A nanobody at the helical face of a RelE/ParE toxin

An arginine stood out from a helix of the target, placing a positive charge beside a stretch of nonpolar side chains. The target was a type II toxin-antitoxin system RelE/ParE family toxin from Alphaproteobacteria, and the binder was a nanobody of 124 residues. Every structure here was computed, and every verdict on binding came from a prediction, not a measurement.

Target sequence: MSRAVLAPIAERDLLQIVRWIAQDNPAVAMAFRDALNDIATSIGNHPEIGVVKSCLASPSTRFLTIKGFPYVVVYTTDKTPPLIVRVIHGARDFPEVLRDL

Starting nanobody, numbered sequentially rather than by an antibody scheme: QVQLVESGGGLVQPGGSLRLSCAASGFTSDIYLMAWFRQAPGKEREGVSWLFSDDDETTYVDSVKDRFTISRHNANNTVYLQMNMLKPEDTAIYYCAALQLSTTGGVIDFSFYWGQGTQVTVSS

The predicted pose of the binder on its target:
């Protein structure tokens, strides 16, 4: 069994997201934790599960939406286990947020 | 070992007041957030008020705003809920909850702890 791990920047993304969710409703933060753990396990077990977006990032970078939430996990398969490099809101400007990847 | 113990519930007339307490013990790391939830008969458990430990930022659901006040006592790990102008719809079991959050080792971990609850009944 494998689980994707968080890069330091992705940890900061998630802390901000959790704060934002919990300010509105702490019970929703519990659901977000469960969804995040599920997606990290899915990526770890099946690194190919996310989609490649060649216009935004290299082929080793994949995108997967967190079920039930408007957040997208951005991860790389260049590492074993896969590394989650960002977690961002799906409405954000992906080229701007991903410029340094 | 981690324990949350609520007290202060009881029977009160409409318009009355109660003060709930939640004593937290057994935590080996910082608590991220302390919260009060409630569950009325036949309804889902809902958040009432919560407090972030790092800056004491507080939030209230609209139905209790201006009537309930969450606070923390610095000398002990105790959170309070001052409930004023109580209404029959405030009748519920009130639960204390604590959230610990860690991202150590590249893994995110949330630990939620719940008390056993204290009954609040608002009735004529």
């Amino acid at each position: 069994m494998s689980r994707a791990v968080l890069a330091p920047i992705a940890e900061r993304d998630l802390l901000q997201i959790v704060r934002w969710i919990a300010q509105d409703n702490p019970a929703v933060a519990m659901a977000f934790r469960d969804a995040l753990n599920d997606i990290a396990t899915s990526i770890g077990n099946h690194p190919e599960i996310g989609v490649v977006k060649s216009c935004l990032a290299s082929p080793s970078t994949r995108f997967l939406t967190i079920k039930g939430f408007p957040y997208v996990v951005v991860y790389t398969t260049d590492k074993t286990p896969p590394l989650i490099v960002r977690v961002i809101h799906g409405a954000r400007d992906f080229p701007e947020v991903l410029r340094d990847l | 070992q981690v324990q949350l113990v609520e007290s202060g519930g009881g029977l009160v007339q409409p318009g009355g007041s109660l003060r709930l307490s939640c004593a937290a013990s057994g935590f080996t790391s910082d608590i991220y957030l302390m919260a009060w939830f409630r569950q009325a008969p036949g309804k889902e458990r809902e958040g009432v008020s919560w407090l972030f430990s790092d800056d004491d930022e507080t939030t209230y659901v609209d139905s209790v705003k201006d009537r309930f006040t969450i606070s923390r006592h610095n000398a002990n790990n105790t959170v309070y809920l001052q409930m004023n102008m109580l209404k029959p719809e405030d009748t519920a079991i009130y639960y204390c909850a604590a959230l610990q959050l860690s991202t150590t080792g590249g893994v995110i971990d949330f630990s939620f702890y719940w008390g056993q609850g204290t009954q609040v009944t608002v009735s004529s």

That arginine, Arg19, initially formed salt bridges with Asp54, Asp55 and Glu57 in the binder's CDR2 loop. CDR3 covered target Leu14, Leu15, Val18 and Met30, while the framework reached target Pro26. Each step mutated the baseline, the best design up to that point.

The first step combined Phe52→Tyr, Asp56→Gly, Glu57→Ser and Phe110→Leu, and predicted binding worsened. Phe52 and Glu57 had engaged target Arg19 and Gln23, Phe110 had rested on target Val18 and Arg33, and Asp56 had lacked a stable partner. Removing the Glu57 charge may have mattered, but the variant could not be placed reliably on the target. The starting design remained the baseline.

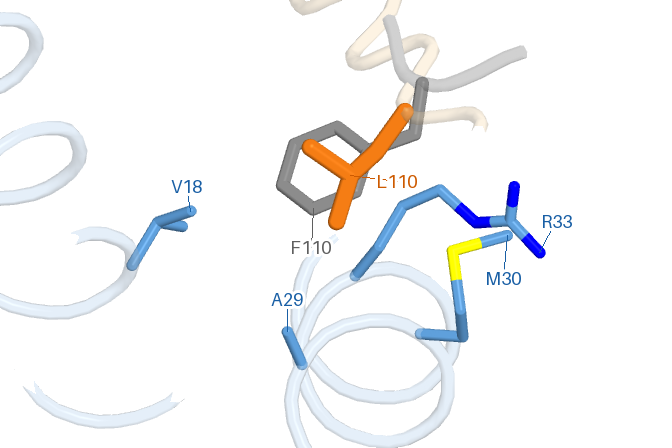
Phe110→Leu, with the old side chain in gray, the new in orange, and target Val18, Ala29, Met30 and Arg33 in blue. In every panel, a dashed line is a polar contact in that particular model; the text counts only contacts that most of the models share.

The next step made Leu33→Asp, Thr103→Ile and Phe110→Leu, which together raised predicted affinity greatly. In CDR1, a leucine that had only grazed the target became an aspartate paired with target Arg19. Ile103 kept the contact with target Glu11 and added Leu14, a suitable partner for a nonpolar side chain. Leu110 retained the contacts of the phenylalanine and also reached target Ala29 and Met30. The pose shifted as well: binder Thr59 gained a hydrogen bond to target Gln23, and binder Trp50 lost one to the backbone of target Ala22. The gain could not be assigned to any one mutation, and all three entered the baseline.

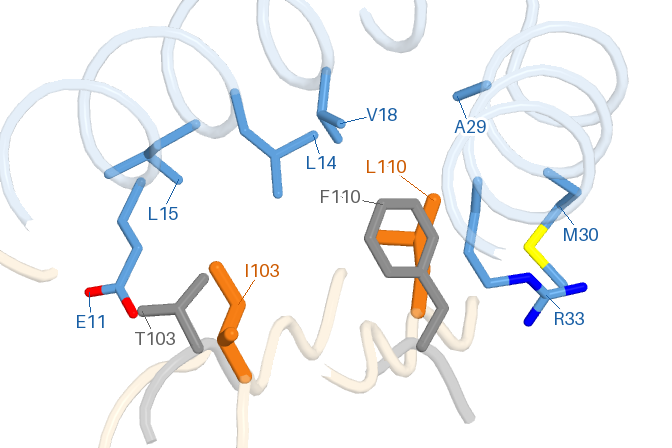
Phe110→Leu and Thr103→Ile, with target Glu11, Leu14, Val18, Ala29, Met30 and Arg33.

The notable thing about Asp30→Ser, Asp33→Leu, Ile103→Asn and Val107→Ile was that they greatly weakened the modelled interaction. Leu33 touched target Arg19 but could not pair with its charge, and polar Asn103 left target Glu11 and Leu14 for Leu6. Binder Asp54 also lost its bridge to Arg19. These losses seemed the likely cause, since binder position 30 stayed out of contact and 107 stayed against target Arg3. The set was discarded.

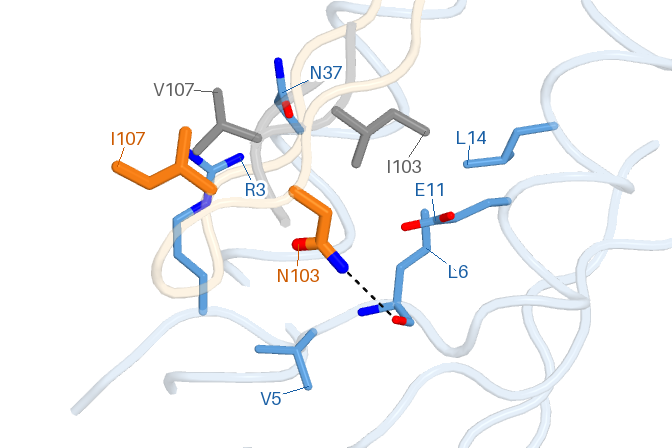
Ile103→Asn and Val107→Ile, with target Arg3, Leu6, Glu11, Leu14 and Asn37.

With Phe52→Ile, Asp54→Glu, Leu101→Ala and Gly105→Asn, computed binding worsened. The smaller side chains at 52 and 101 largely withdrew from target Arg19 and Leu15, respectively. Glu54 paired with target Arg19 but no longer with Arg12, and position 105 remained marginal. Thinner packing may have contributed, and the baseline stood.

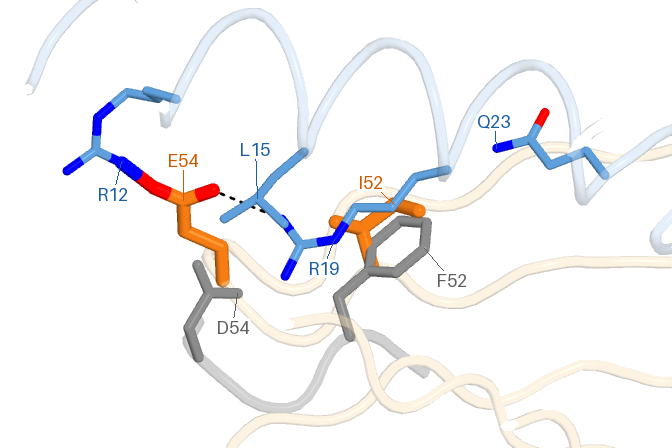
Asp54→Glu and Phe52→Ile, with target Arg12, Leu15, Arg19 and Gln23.

What Ser29→Phe, Leu99→Phe, Val107→Ile and Asp109→Asn did was raise predicted affinity. Phe99 settled against target Val18, which leucine had only brushed, so the larger ring plausibly filled a nonpolar gap, although its effect was not isolated. Binder Phe29 found no lasting partner, Ile107 eased away from target Arg3, and Asn109 gave up a salt bridge to target Arg33. All four were carried forward.

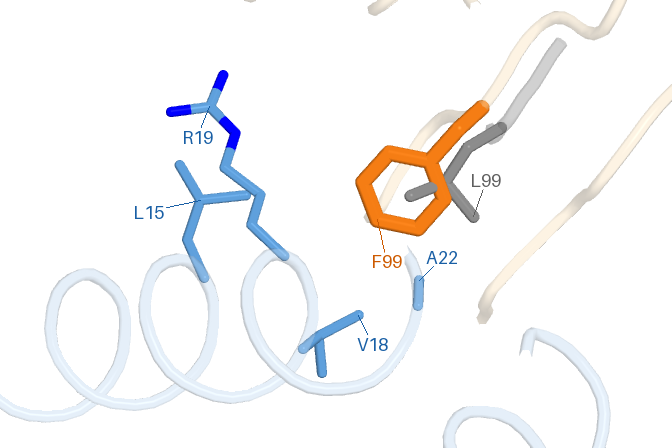
Leu99→Phe, with target Leu15, Val18, Arg19 and Ala22.

The point about Leu110→Asp, made alone, was that it severely weakened the predicted interaction. Leucine had lain among target Val18, Ala29, Met30 and Arg33, with its backbone hydrogen-bonded to that arginine. Aspartate exchanged all this for a salt bridge to Arg33. The ion pair probably could not repay the cost of stripping water from a carboxylate in such nonpolar surroundings. Leucine was retained.

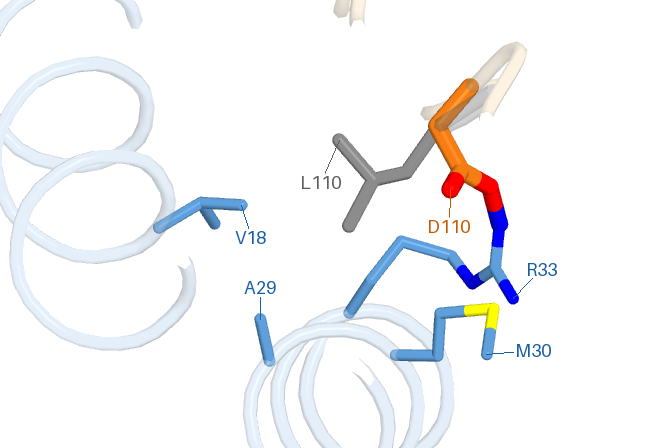
Leu110→Asp, with target Val18, Ala29, Met30 and Arg33.

Modelled binding with Asp54→Glu alone worsened. Both acids bridged to target Arg19, so the local contacts did not explain the result, though binder Phe112 lost touch with target Ala22. The extra methylene may have made the same pairing harder to accommodate. Aspartate stayed.

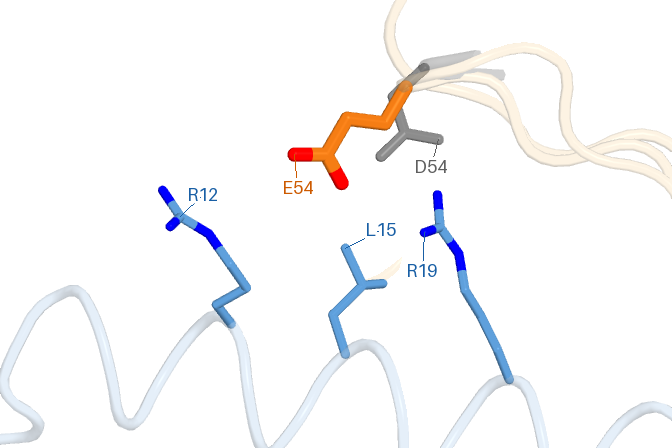
Asp54→Glu, with target Arg12, Leu15 and Arg19.

The reversion Ile107→Val kept predicted affinity about the same. Valine leaned on target Arg3, whereas isoleucine had skimmed Arg3 and Asn37. This suggested that Ile107 had contributed little to the earlier gain, but it remained in the baseline.

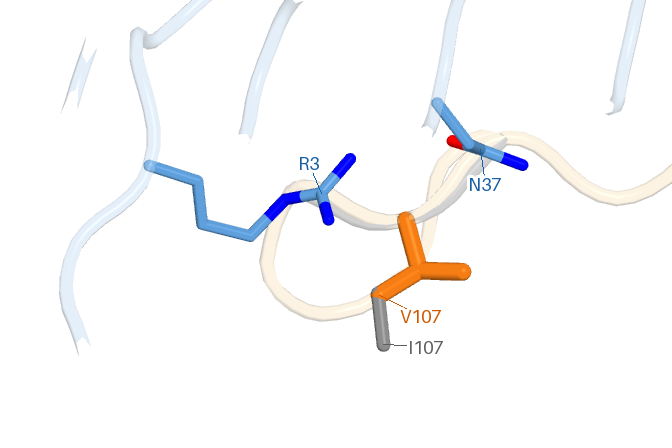
Ile107→Val, with target Arg3 and Asn37.

The thing to know about Leu110→Ala was that it left the computed interaction essentially unchanged. Alanine lost target Val18 and Ala29 but preserved the packing on Met30 and Arg33 and the backbone hydrogen bond. Binder Phe99 and Leu101 gained contacts with target Met30 and Val18, respectively, perhaps in compensation. The position evidently tolerated lost bulk much better than a negative charge. The baseline kept leucine.

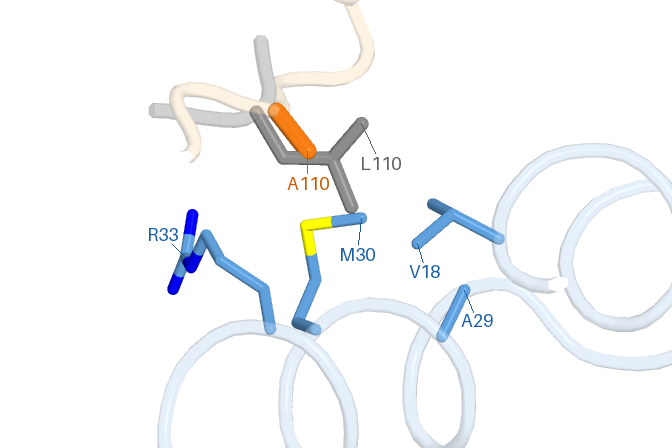
Leu110→Ala, with target Val18, Ala29, Met30 and Arg33.

Predicted binding with Phe52→Ala improved. The phenyl ring had pressed against target Arg19; alanine scarcely reached it, and binder Trp50 now met the arginine instead. Removing the ring may have relieved crowding around a residue that also had to pair with the binder's acids. This variant became the baseline.

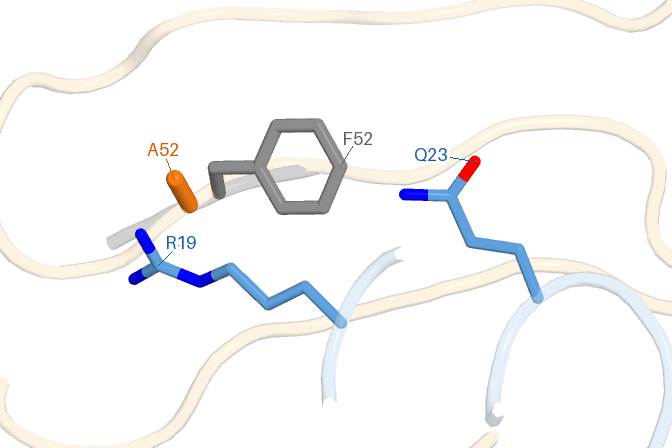
Phe52→Ala, with target Arg19 and Gln23.

Taken together, Asp55→Lys, Phe99→Met, Ile107→Tyr and Asn109→Arg kept expected affinity roughly level. Methionine covered target Val18 as phenylalanine had, and Tyr107 lay more fully against target Arg3 and Asn37. Lys55 and Arg109 made little or no contact, which may explain why positive charges were tolerated near an arginine-rich surface. None was adopted.

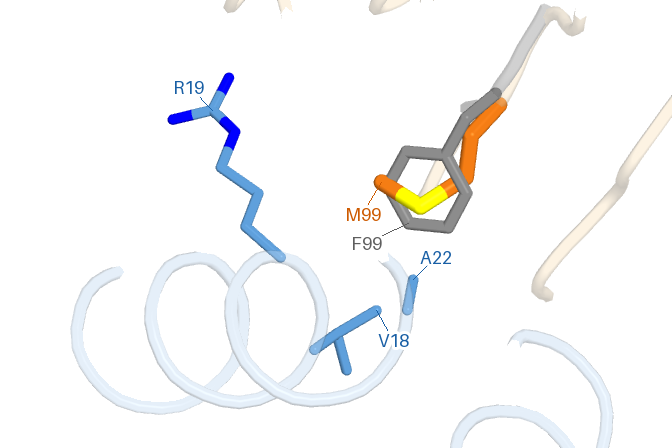
Phe99→Met, with target Val18, Arg19 and Ala22.

The main finding for Asp56→Gly, Phe99→Leu, Ser102→Ile and Phe112→Leu was that they weakened the modelled interaction. Leu99 fell short of firm contact with target Val18, and Leu112 held target Pro26 but released Ala22 and Met30. Binder positions 56 and 102 had no consistent contact before or after, so the loss of the rings was the likelier cause. The baseline was unchanged.

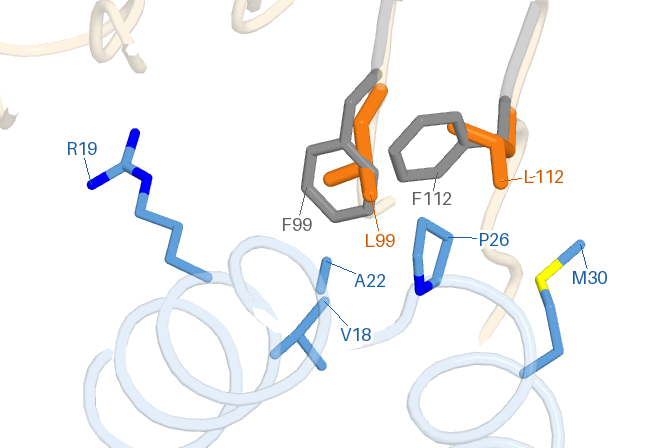
Phe112→Leu and Phe99→Leu, with target Val18, Arg19, Ala22, Pro26 and Met30.

With Ala52→Ile, Asp54→Glu and Leu101→Ala, predicted binding declined. Ile52 put bulk back against target Arg19, Glu54 bridged to Arg19 without Arg12, and Ala101 surrendered close packing on target Leu14 and Leu15. Because the glutamate had already been unfavorable alone, the cost of the other mutations remained uncertain. All were dropped.

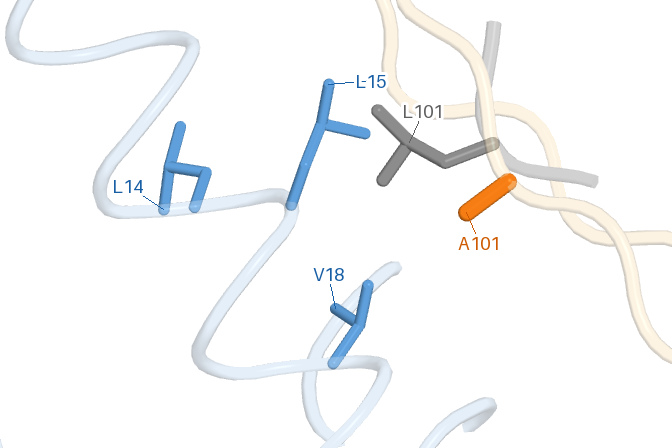
Leu101→Ala, with target Leu14, Leu15 and Val18.

As for Ser102→Thr, it kept computed affinity about where it was, and it was not retained. Neither side chain engaged the target steadily. The contact between binder Trp50 and target Arg19 disappeared without evident cost, which argued against it as the source of the benefit from Ala52.

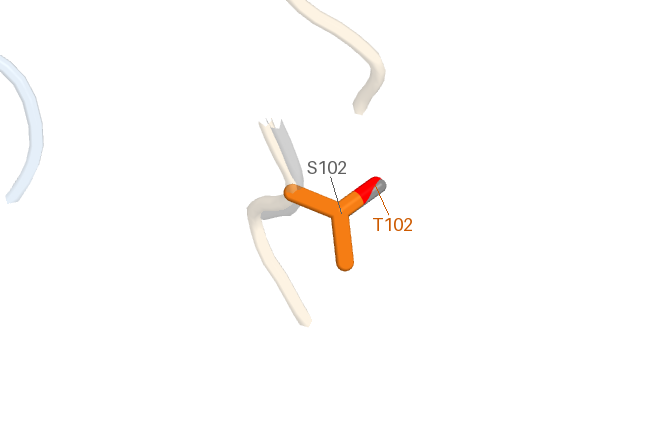
Ser102→Thr, with no target residue near enough to be drawn.

The thing to note about Asp33→Tyr, Ser53→Thr, Gly106→Leu and Phe112→Asn was that they weakened the predicted interaction drastically. They removed an acid paired with target Arg19 and a ring spanning target Ala22, Pro26 and Met30. They also enlarged a glycine whose backbone had bonded to target Arg3, and a serine at the fringe of Arg19. No dependable bound arrangement emerged to distinguish among these changes, and the baseline stood.

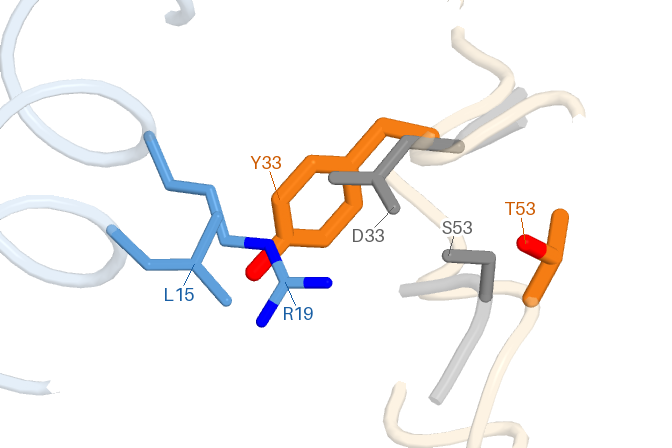
Asp33→Tyr and Ser53→Thr, laid onto the earlier design's pose, with target Leu15 and Arg19.

Predicted binding with Ile31→Asn held. Neither version of this CDR1 residue made lasting contact. Binder Asp54 lost its bridge to target Arg12, suggesting that this pairing was dispensable. The mutation was not carried forward.

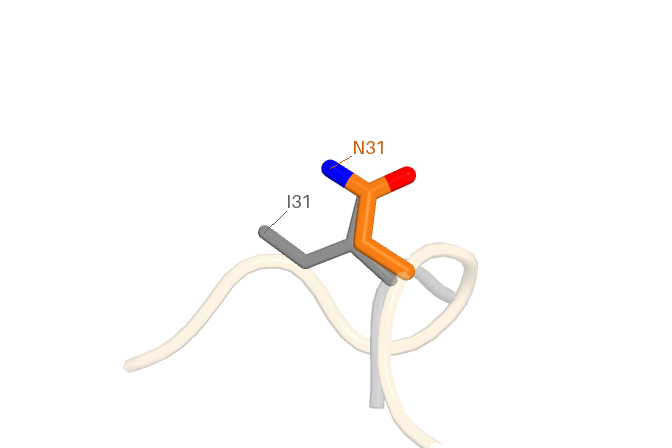
Ile31→Asn, with no target residue close enough to appear.

The best design overall was the baseline established by Phe52→Ala, and it was predicted to bind far better than the start. It also carried Ser29→Phe, Leu33→Asp, Leu99→Phe, Thr103→Ile, Val107→Ile, Asp109→Asn and Phe110→Leu, and its interface was modelled with confidence.

Final sequence: QVQLVESGGGLVQPGGSLRLSCAASGFTFDIYDMAWFRQAPGKEREGVSWLASDDDETTYVDSVKDRFTISRHNANNTVYLQMNMLKPEDTAIYYCAAFQLSITGGIINLSFYWGQGTQVTVSS

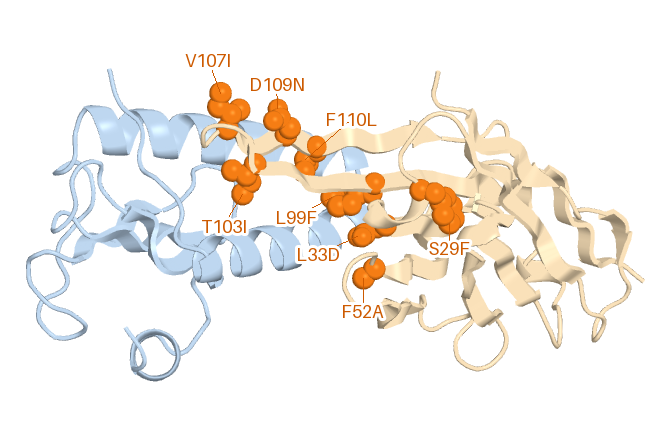
The whole final complex, with the target in pale blue, the binder in pale orange, and side chains that differ from the start as orange spheres.

Around target Arg19, the predictions favored short acids and little bulk: aspartates at binder positions 33 and 54, and alanine at 52. Single mutations supported the choices at 52 and 54, whereas the case for Asp33 rested on combined changes. Nearby, binder Trp50 lay over target Ala22 and Gln23, and binder Thr59 hydrogen-bonded to that glutamine.

Across the neighboring surface, they favored nonpolar side chains in CDR3. Phenylalanine at 99, or apparently methionine, covered target Val18; Leu101 met target Leu14 and Leu15; Ile103 rested against target Glu11; and Phe112 spanned target Ala22, Pro26 and Met30. These preferences were also inferred from grouped mutations. Binder Ile108, never varied, lay against target Leu14 and Leu36, and position 110 accepted leucine or alanine. Binder positions 31, 102 and 107 allowed some latitude. The predictions argued most directly against aspartate at 110, glutamate at 54 and phenylalanine at 52, and more tentatively against removing the acid at 33 or shrinking the side chains at 99, 101 and 112.